# Side-chain changes in a minibinder against a Campylobacter HPt domain

A proline set within a helical stretch is the landmark of this site on the target, an HPt domain-containing protein from Campylobacter. Hydrophobic side chains and several acidic ones lie around it.

Target sequence: MGLLEQLEIKYDLDIVGDFLTHFGIMVESLDPLIINLSRKDLFKNNIDELFRIFHNIKSASGFLQLDPIIKLSSLCEDILEEVRSKKNLYESASNELIDWLLLIADQMEIYRRDIENDEIYFHILNPKIIQIPRNLFS

Starting 80-residue minibinder: SEEEEEEERESQARKVRKLERMVKNLKESLDPEKLPKARKLLEAIEAMAEDDDLDDELKEALKEAKEEAEDIIREMEKQQ

Backbone model:
Amino acid sequence: MGLLEQLEIKYDLDIVGDFLTHFGIMVESLDPLIINLSRKDLFKNNIDELFRIFHNIKSASGFLQLDPIIKLSSLCEDILEEVRSKKNLYESASNELIDWLLLIADQMEIYRRDIENDEIYFHILNPKIIQIPRNLFS
Amino acid sequence: SEEEEEEERESQARKVRKLERMVKNLKESLDPEKLPKARKLLEAIEAMAEDDDLDDELKEALKEAKEEAEDIIREMEKQQ
């Protein structure tokens, strides 16, 4: 029994459909926002927007008990909270943080496709993601 | 190191391919409600293009992507 079928048995079809639509929109918005963290004029606003997006992913996935998505979004939210708290002290994100966030966005797209394709299991986490960036700012 | 330089090149190439794919997707839909997304995409292409260390091939790909994104934005603005 695949992931999508399990969700549709456990939850209202409208709730599952709304989640997939909103999750897809949020995931598709990530890459430009992350890449623009290298720009001084966009850094602060994009950090705030990225924090909100990952918070929303965590909340929505939490409602459907999608543990891999919850864990990944929670990890990303924690790192982004640290960046957000210090954003006025720096001009831009480091390349290390940007590259790490792009790996997160790739993993979220994989999870989205896992659900949409009714895969039996979520794909394993890219092991590079566990290497938390040490330098967050440039 | 040679390993760090190769990883950087692969990272740059991956970012450019992501931007190219997003331009292609917007061109296929030309949905005027996505105008803010198209503008964010253009900003990301411009940010990437400012990197002096890019290979000439990647610089050319970004130039083409920028021109396409500008055309897409212009077309979306006509529909508003």

All structures and binding effects described here were computed, and none was measured in a laboratory. Each mutant was made from the parent sequence, meaning the best design up to that point. Residues belong to the binder unless labelled as the target's.

## 1. K15F+M22L

In binder helix 1, K15 formed a salt bridge with target D99 and packed on target L102, while M22 touched target P32. Following K15F+M22L, the complex was predicted to be much less stable. No reliable pose emerged. Phenylalanine cannot replace lysine's polar contact, which may have mattered, but the leucine could also have been responsible.

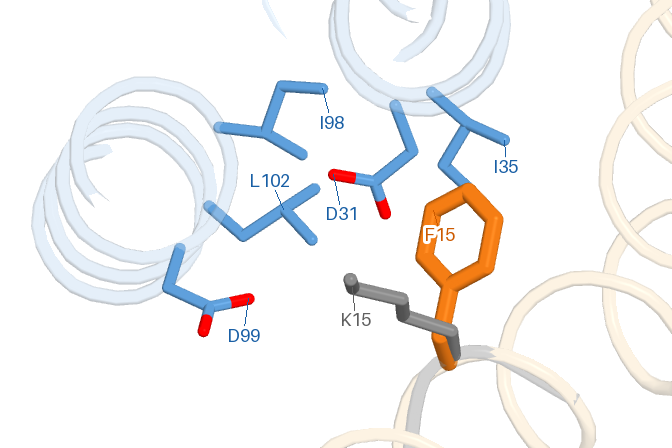
K15F overlaid on the parent pose near target I35, D99 and L102, with the old side chain gray, the new one orange and target residues blue. Only one of the repeated predictions is pictured each time, with dashes for its possible hydrogen bonds; the description keeps to bonds found in a majority of the models.

## 2. L19A

L19, also in helix 1, rested against target I35. With L19A in place, the parent sequence remained the better predicted binder. The mutant could not be placed with confidence, and alanine was probably too short to cover the isoleucine.

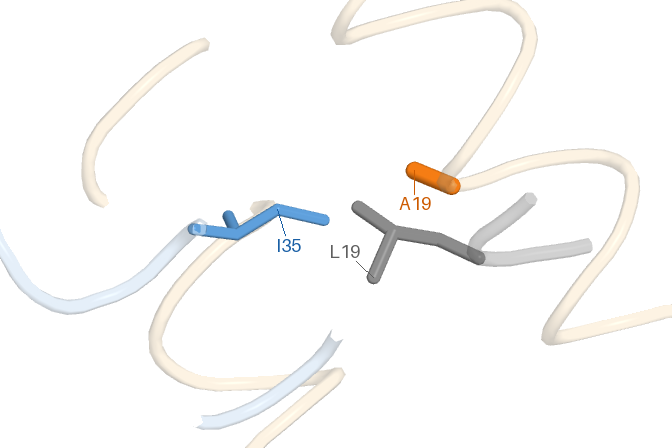
L19A beside target I35.

## 3. K15R

This substitution replaced the lysine between target D99 and L102 with another cation. K15R was expected to lower affinity. Its binding geometry was uncertain, so contacts offered no explanation, but positive charge alone was apparently not enough here.

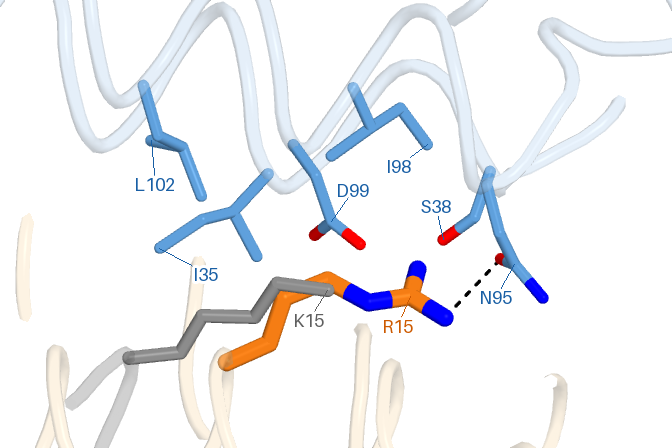
K15R with target I35, N95, D99 and L102.

## 4. K37R+K40M

In helix 2, K37 paired with target E28 and K40 leaned on target L33. The predicted affinity conferred by K37R+K40M trailed that of the parent sequence. Without a dependable pose, the effects of the two substitutions could not be separated.

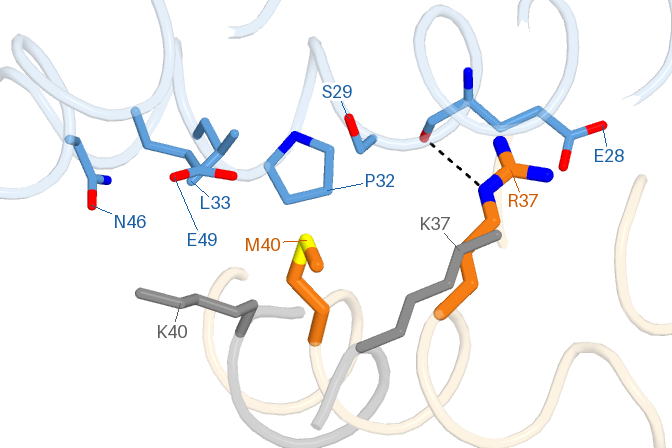
K37R+K40M near target E28, S29, P32 and L33.

## 5. K15Y

Here tyrosine replaced the lysine that contacted target D99 and L102. Following K15Y, the modelled complex was more stable, and this mutant became the parent sequence.

Y15 packed on target I35, N95, I98 and L102 and hydrogen-bonded to target N95 and D99. Nearby, E8 and S11 picked up target N95, and R14 formed a salt bridge with target D99. S11 lost its bond to that aspartate, and A44 and A47 lost some packing. Tyrosine likely suited the spot because its ring covered a hydrophobic patch while its hydroxyl could satisfy the polar rim.

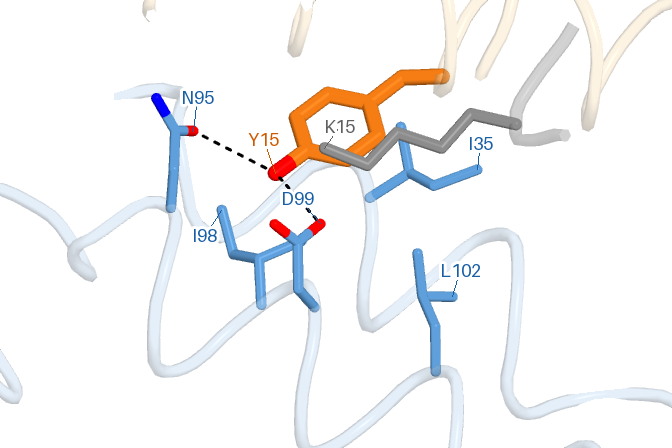
K15Y among target I35, N95, I98, D99 and L102.

## 6. R14V+E50A

R14 paired with target D99. E50, in helix 2, paired with target R39 but also lay near the like charge of target D41. With R14V+E50A, the parent sequence was by far the better predicted binder. No trustworthy pose was found. Removing two salt bridges plausibly outweighed any relief from repulsion.

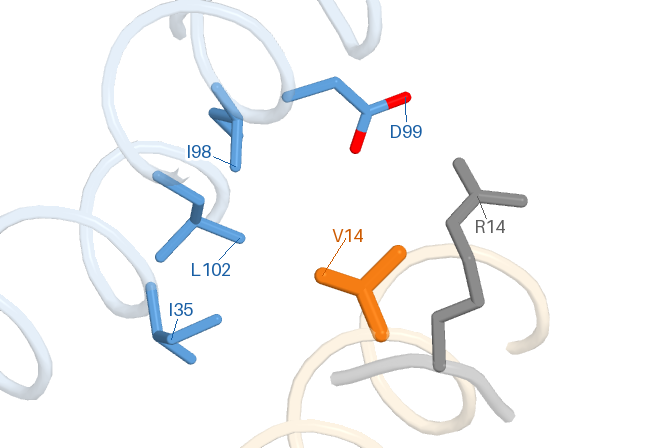
R14V near target D99 and L102.

## 7. Y15W+M22Y

Y15 covered the patch around target I35, I98 and L102 and bonded to target N95 and D99, while M22 touched target D31 and P32. Y15W+M22Y was expected to lower affinity sharply. The binder had no well-defined placement. Either larger ring might have crowded the interface, and tryptophan also lacked the tyrosine hydroxyl.

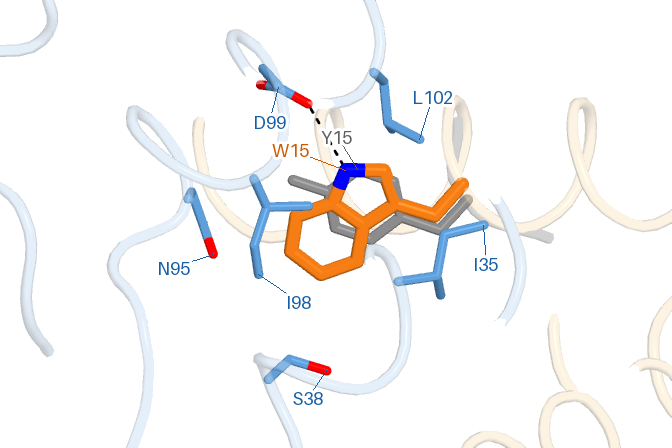
Y15W with target I35, N95, I98, D99 and L102.

## 8. S11R

S11, in helix 1, lay against target N95. The computed affinity conferred by S11R roughly equalled that of the parent sequence, which was retained. R11 kept that contact and added a salt bridge to target D99, and A47 regained packing on target R39. However, hydrogen bonds from E8 and Y15 to target N95 and from A44 to target N36 disappeared, so gains and losses may have cancelled.

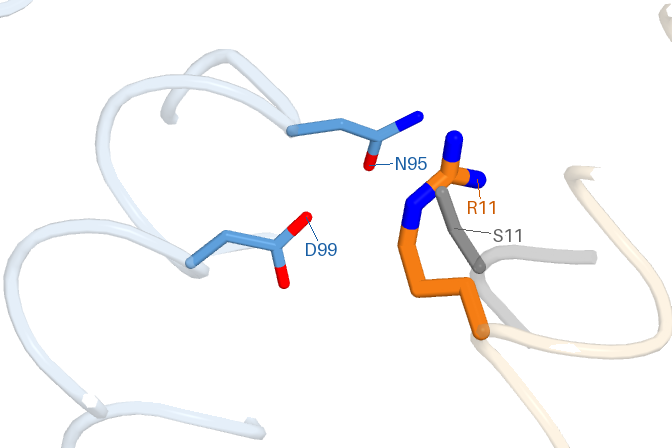
S11R beside target N95 and D99.

## 9. L19Y

This mutant put an aromatic ring in place of the leucine touching target I35. Following L19Y, the complex was predicted to be far less stable, and no convincing pose was obtained. Since alanine had also fared poorly, the position seemed to need a medium-sized aliphatic side chain.

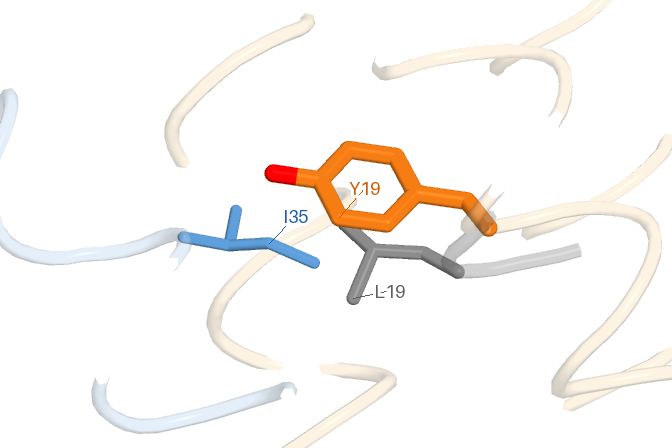
L19Y next to target I35.

## 10. K18R+K40L

K18, in helix 1, packed on target D31, I35 and L102 and formed salt bridges with target D31 and D106. K40 now paired with target E49. With K18R+K40L, the parent sequence was outperformed as a predicted binder, and both substitutions were carried forward.

R18 kept all the lysine's partners, while L40 traded the salt bridge for packing on target S29 and P32. Arginine's broad charged group may span two aspartates better, and leucine suits a proline's nonpolar ring, but neither substitution was tested alone.

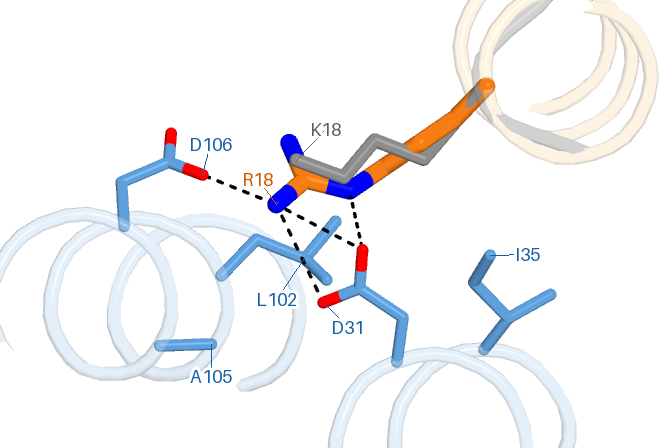
K18R with target D31, I35, L102 and D106.

## 11. A44N+A47M

Both alanines sat in helix 2. A44 touched target P32 and made a backbone hydrogen bond with target N36, and A47 made one with target R39. A44N+A47M was expected to reduce affinity greatly. The resulting pose was unreliable. Backbone bonding needs a close approach, which either larger side chain could have blocked.

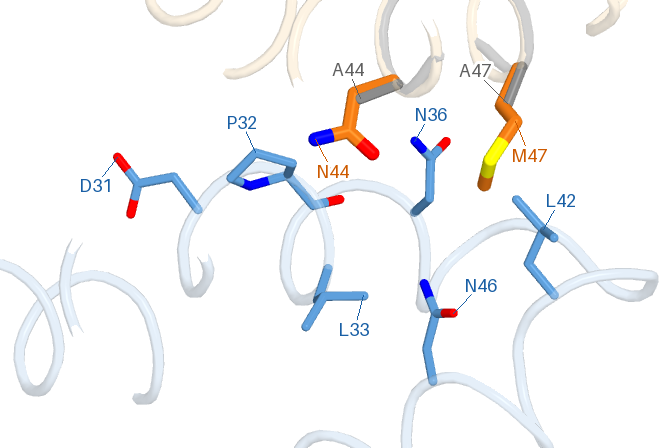
A44N+A47M overlaid on the parent pose near target P32, N36 and L42.

## 12. K37R

In this parent sequence, K37 packed against target E28. The predicted affinity conferred by K37R about matched the parent's, and the substitution was not kept. R37 packed on target I25 and E28 and formed a salt bridge with the latter, while Y15 and R18 gained contacts with target N95 and L102, respectively. These additions brought no clear benefit, perhaps because an exposed ion pair competes with water.

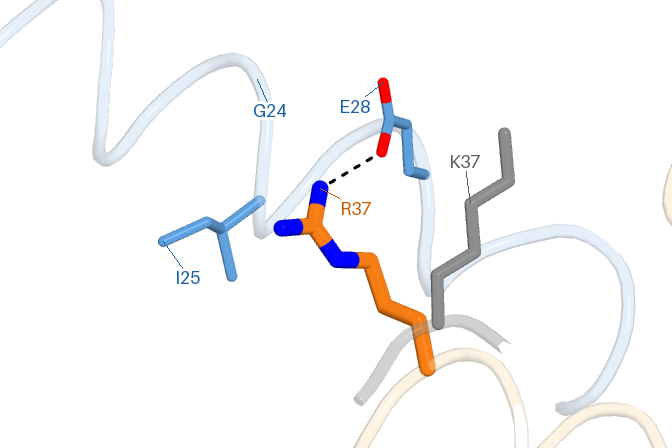
K37R near target I25 and E28.

## 13. R18Y+A47V

R18 linked target D31 and D106 while packing on target I35 and L102, and A47 had its backbone bond with target R39. Following R18Y+A47V, the computed complex was much less stable. Its geometry remained unresolved. Tyrosine removed a charge and brought in a rigid ring, while branched valine is a poorer helix former than alanine, so either could have hurt.

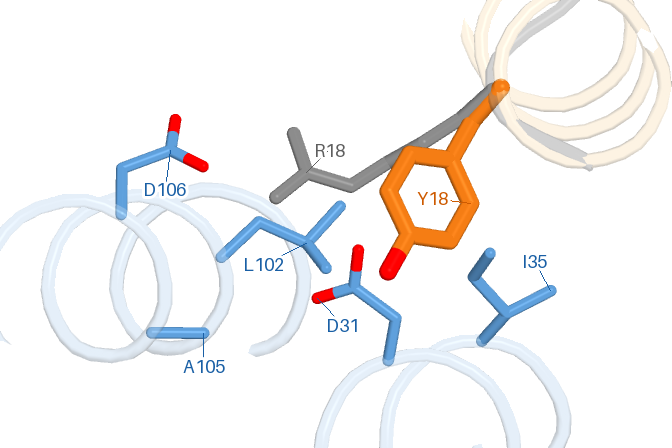
R18Y overlaid on the parent pose with target D31, I35, L102 and D106.

## 14. K34W+A47D

K34, in the loop before helix 2, paired with target E28 but sat near the positive target R112. A47 bonded with target R39 through the backbone. With K34W+A47D, the parent sequence stayed well ahead in predicted binding. No credible pose showed whether the aspartate could reach target R39. The lost loop salt bridge and a bulkier residue at 47 were both possible causes.

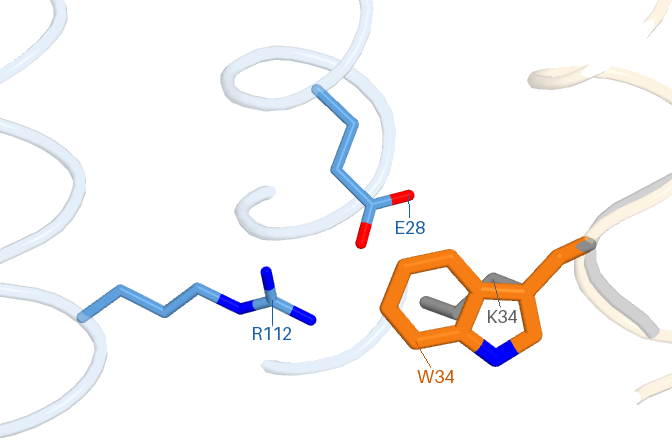
K34W overlaid on the parent pose near target E28 and R112.

## 15. R14Q+D51R

R14 held its salt bridge with target D99, whereas D51, in the loop after helix 2, only grazed target R39. R14Q+D51R was expected to weaken binding substantially. The mutant lacked a dependable placement. Glutamine could not form the ion pair, and R51 may have been repelled by target R39.

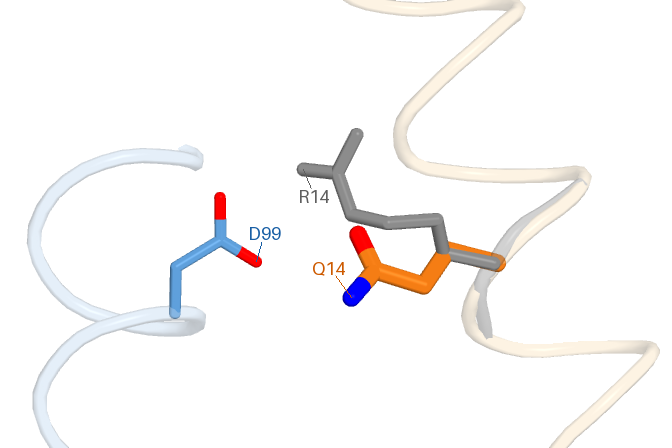
R14Q overlaid on the parent pose beside target D99.

## 16. R14V+R17I

Of these two helix 1 arginines, R14 paired with target D99 and R17 had no persistent target contact. The predicted affinity conferred by R14V+R17I trailed the parent's by a wide margin. Neither new side chain engaged the target steadily, and R18 lost its packing on target D31.

All three mutants that replaced R14 fared much worse, suggesting that its salt bridge mattered, although each carried a second substitution.

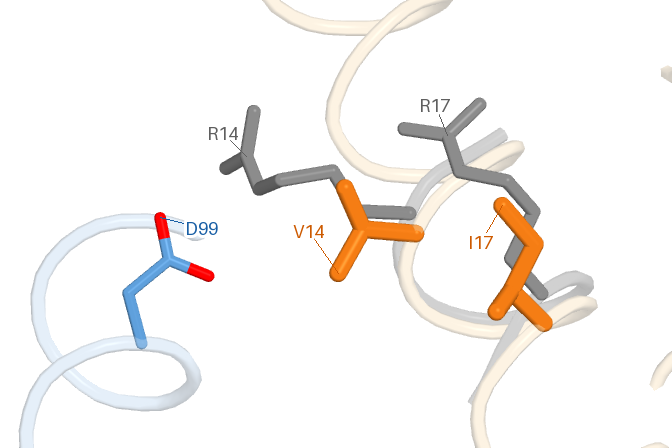
R14V+R17I with target D99.

## 17. S11R+K37P

S11 touched target N95, and K37, near the start of helix 2, touched target E28. Following S11R+K37P, the complex was predicted to be far more stable, and this became the parent sequence.

R11 packed on target N95, and P37 on target I25 and E28. K34 gained packing on target E28, as did A47 on target R39. E8 and Y15 lost their hydrogen bonds to target N95, and R18 its packing on target D31.

Proline is often comfortable in a helix's first turn and may have stiffened it while offering a compact nonpolar surface. S11R alone had been neutral on an earlier parent, which hinted at the proline, but K37P was never isolated.

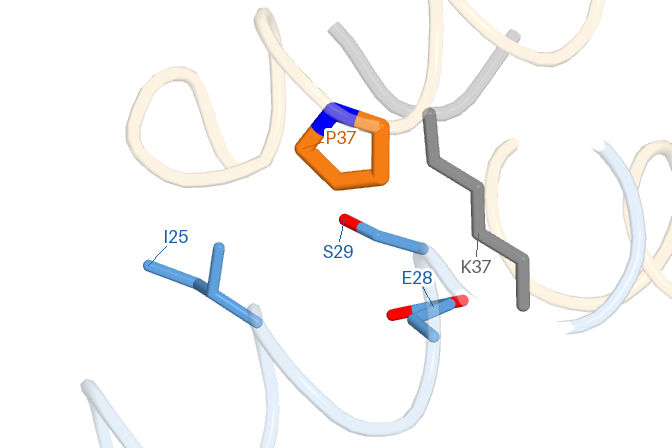
K37P beside target I25, E28 and S29.

## 18. R18M+L41I

R18 formed salt bridges with target D31 and D106 and packed on target L102, while L41, in helix 2, just brushed target P32. With R18M+L41I, the parent sequence was roughly matched as a predicted binder, and it stayed in place.

M18 packed on target D31, I35 and L102, and I41 on target P32. M22 and M48 gained contacts with target D31 and I35, respectively, but Y15 lost target I98, D99 and L102. New packing may have offset the lost interactions, so charge at 18 did not appear essential in this combination.

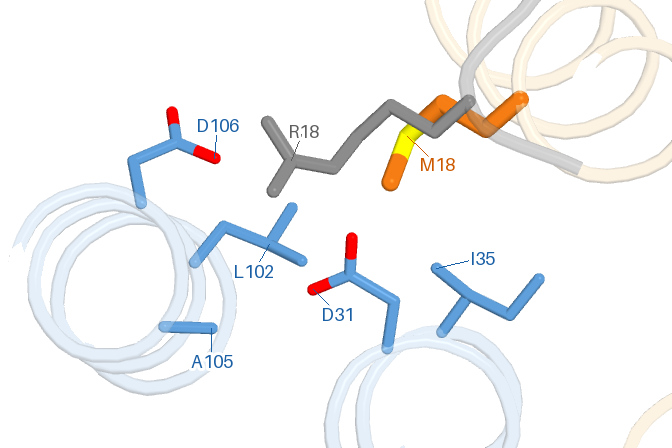
R18M with target D31, I35, L102 and D106.

## What this target wants from a binder

The best design was mutant 17, which carried S11R+K15Y+K18R+P37's neighbouring changes in helix 2 as the full set S11R+K15Y+K18R+K37P+K40L. It was predicted to bind far better than the starting design, with a confidently modelled interface.

Final sequence: SEEEEEEERERQARYVRRLERMVKNLKESLDPEKLPPARLLLEAIEAMAEDDDLDDELKEALKEAKEEAEDIIREMEKQQ

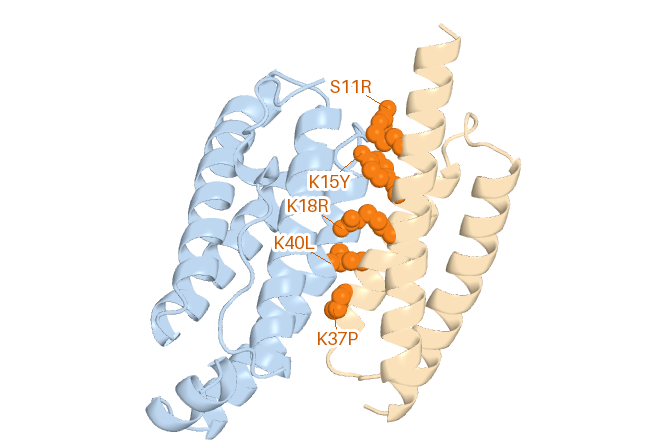
The final complex, with the target pale blue, the binder pale orange and side chains that differ from the start as orange spheres.

In helix 1, the predictions favored tyrosine at 15, covering target I35, I98 and L102 and bonding to target D99, with leucine at 19 against target I35. They also favored cations facing the acidic rim: R14 at target D99, and R18, joined by R21, at target D31 and D106. A long, flexible side chain seemed to suit 18, where methionine was tolerated alongside L41I.

Around helix 2, they favored P37 against target I25 and E28, L40 against target S29, P32 and L33, and alanines at 44 and 47, where the helix approached target N36 and R39. Salt bridges from K34 to target E28 and from E50 to target R39 flanked this stretch.

The predictions argued against arginine at 15 and against alanine or tyrosine at 19. Less firmly, because the evidence came from paired substitutions, they disfavored replacing R14, putting other aromatics at 15, and enlarging 44 or 47. An added salt bridge was not in itself enough to improve predicted binding.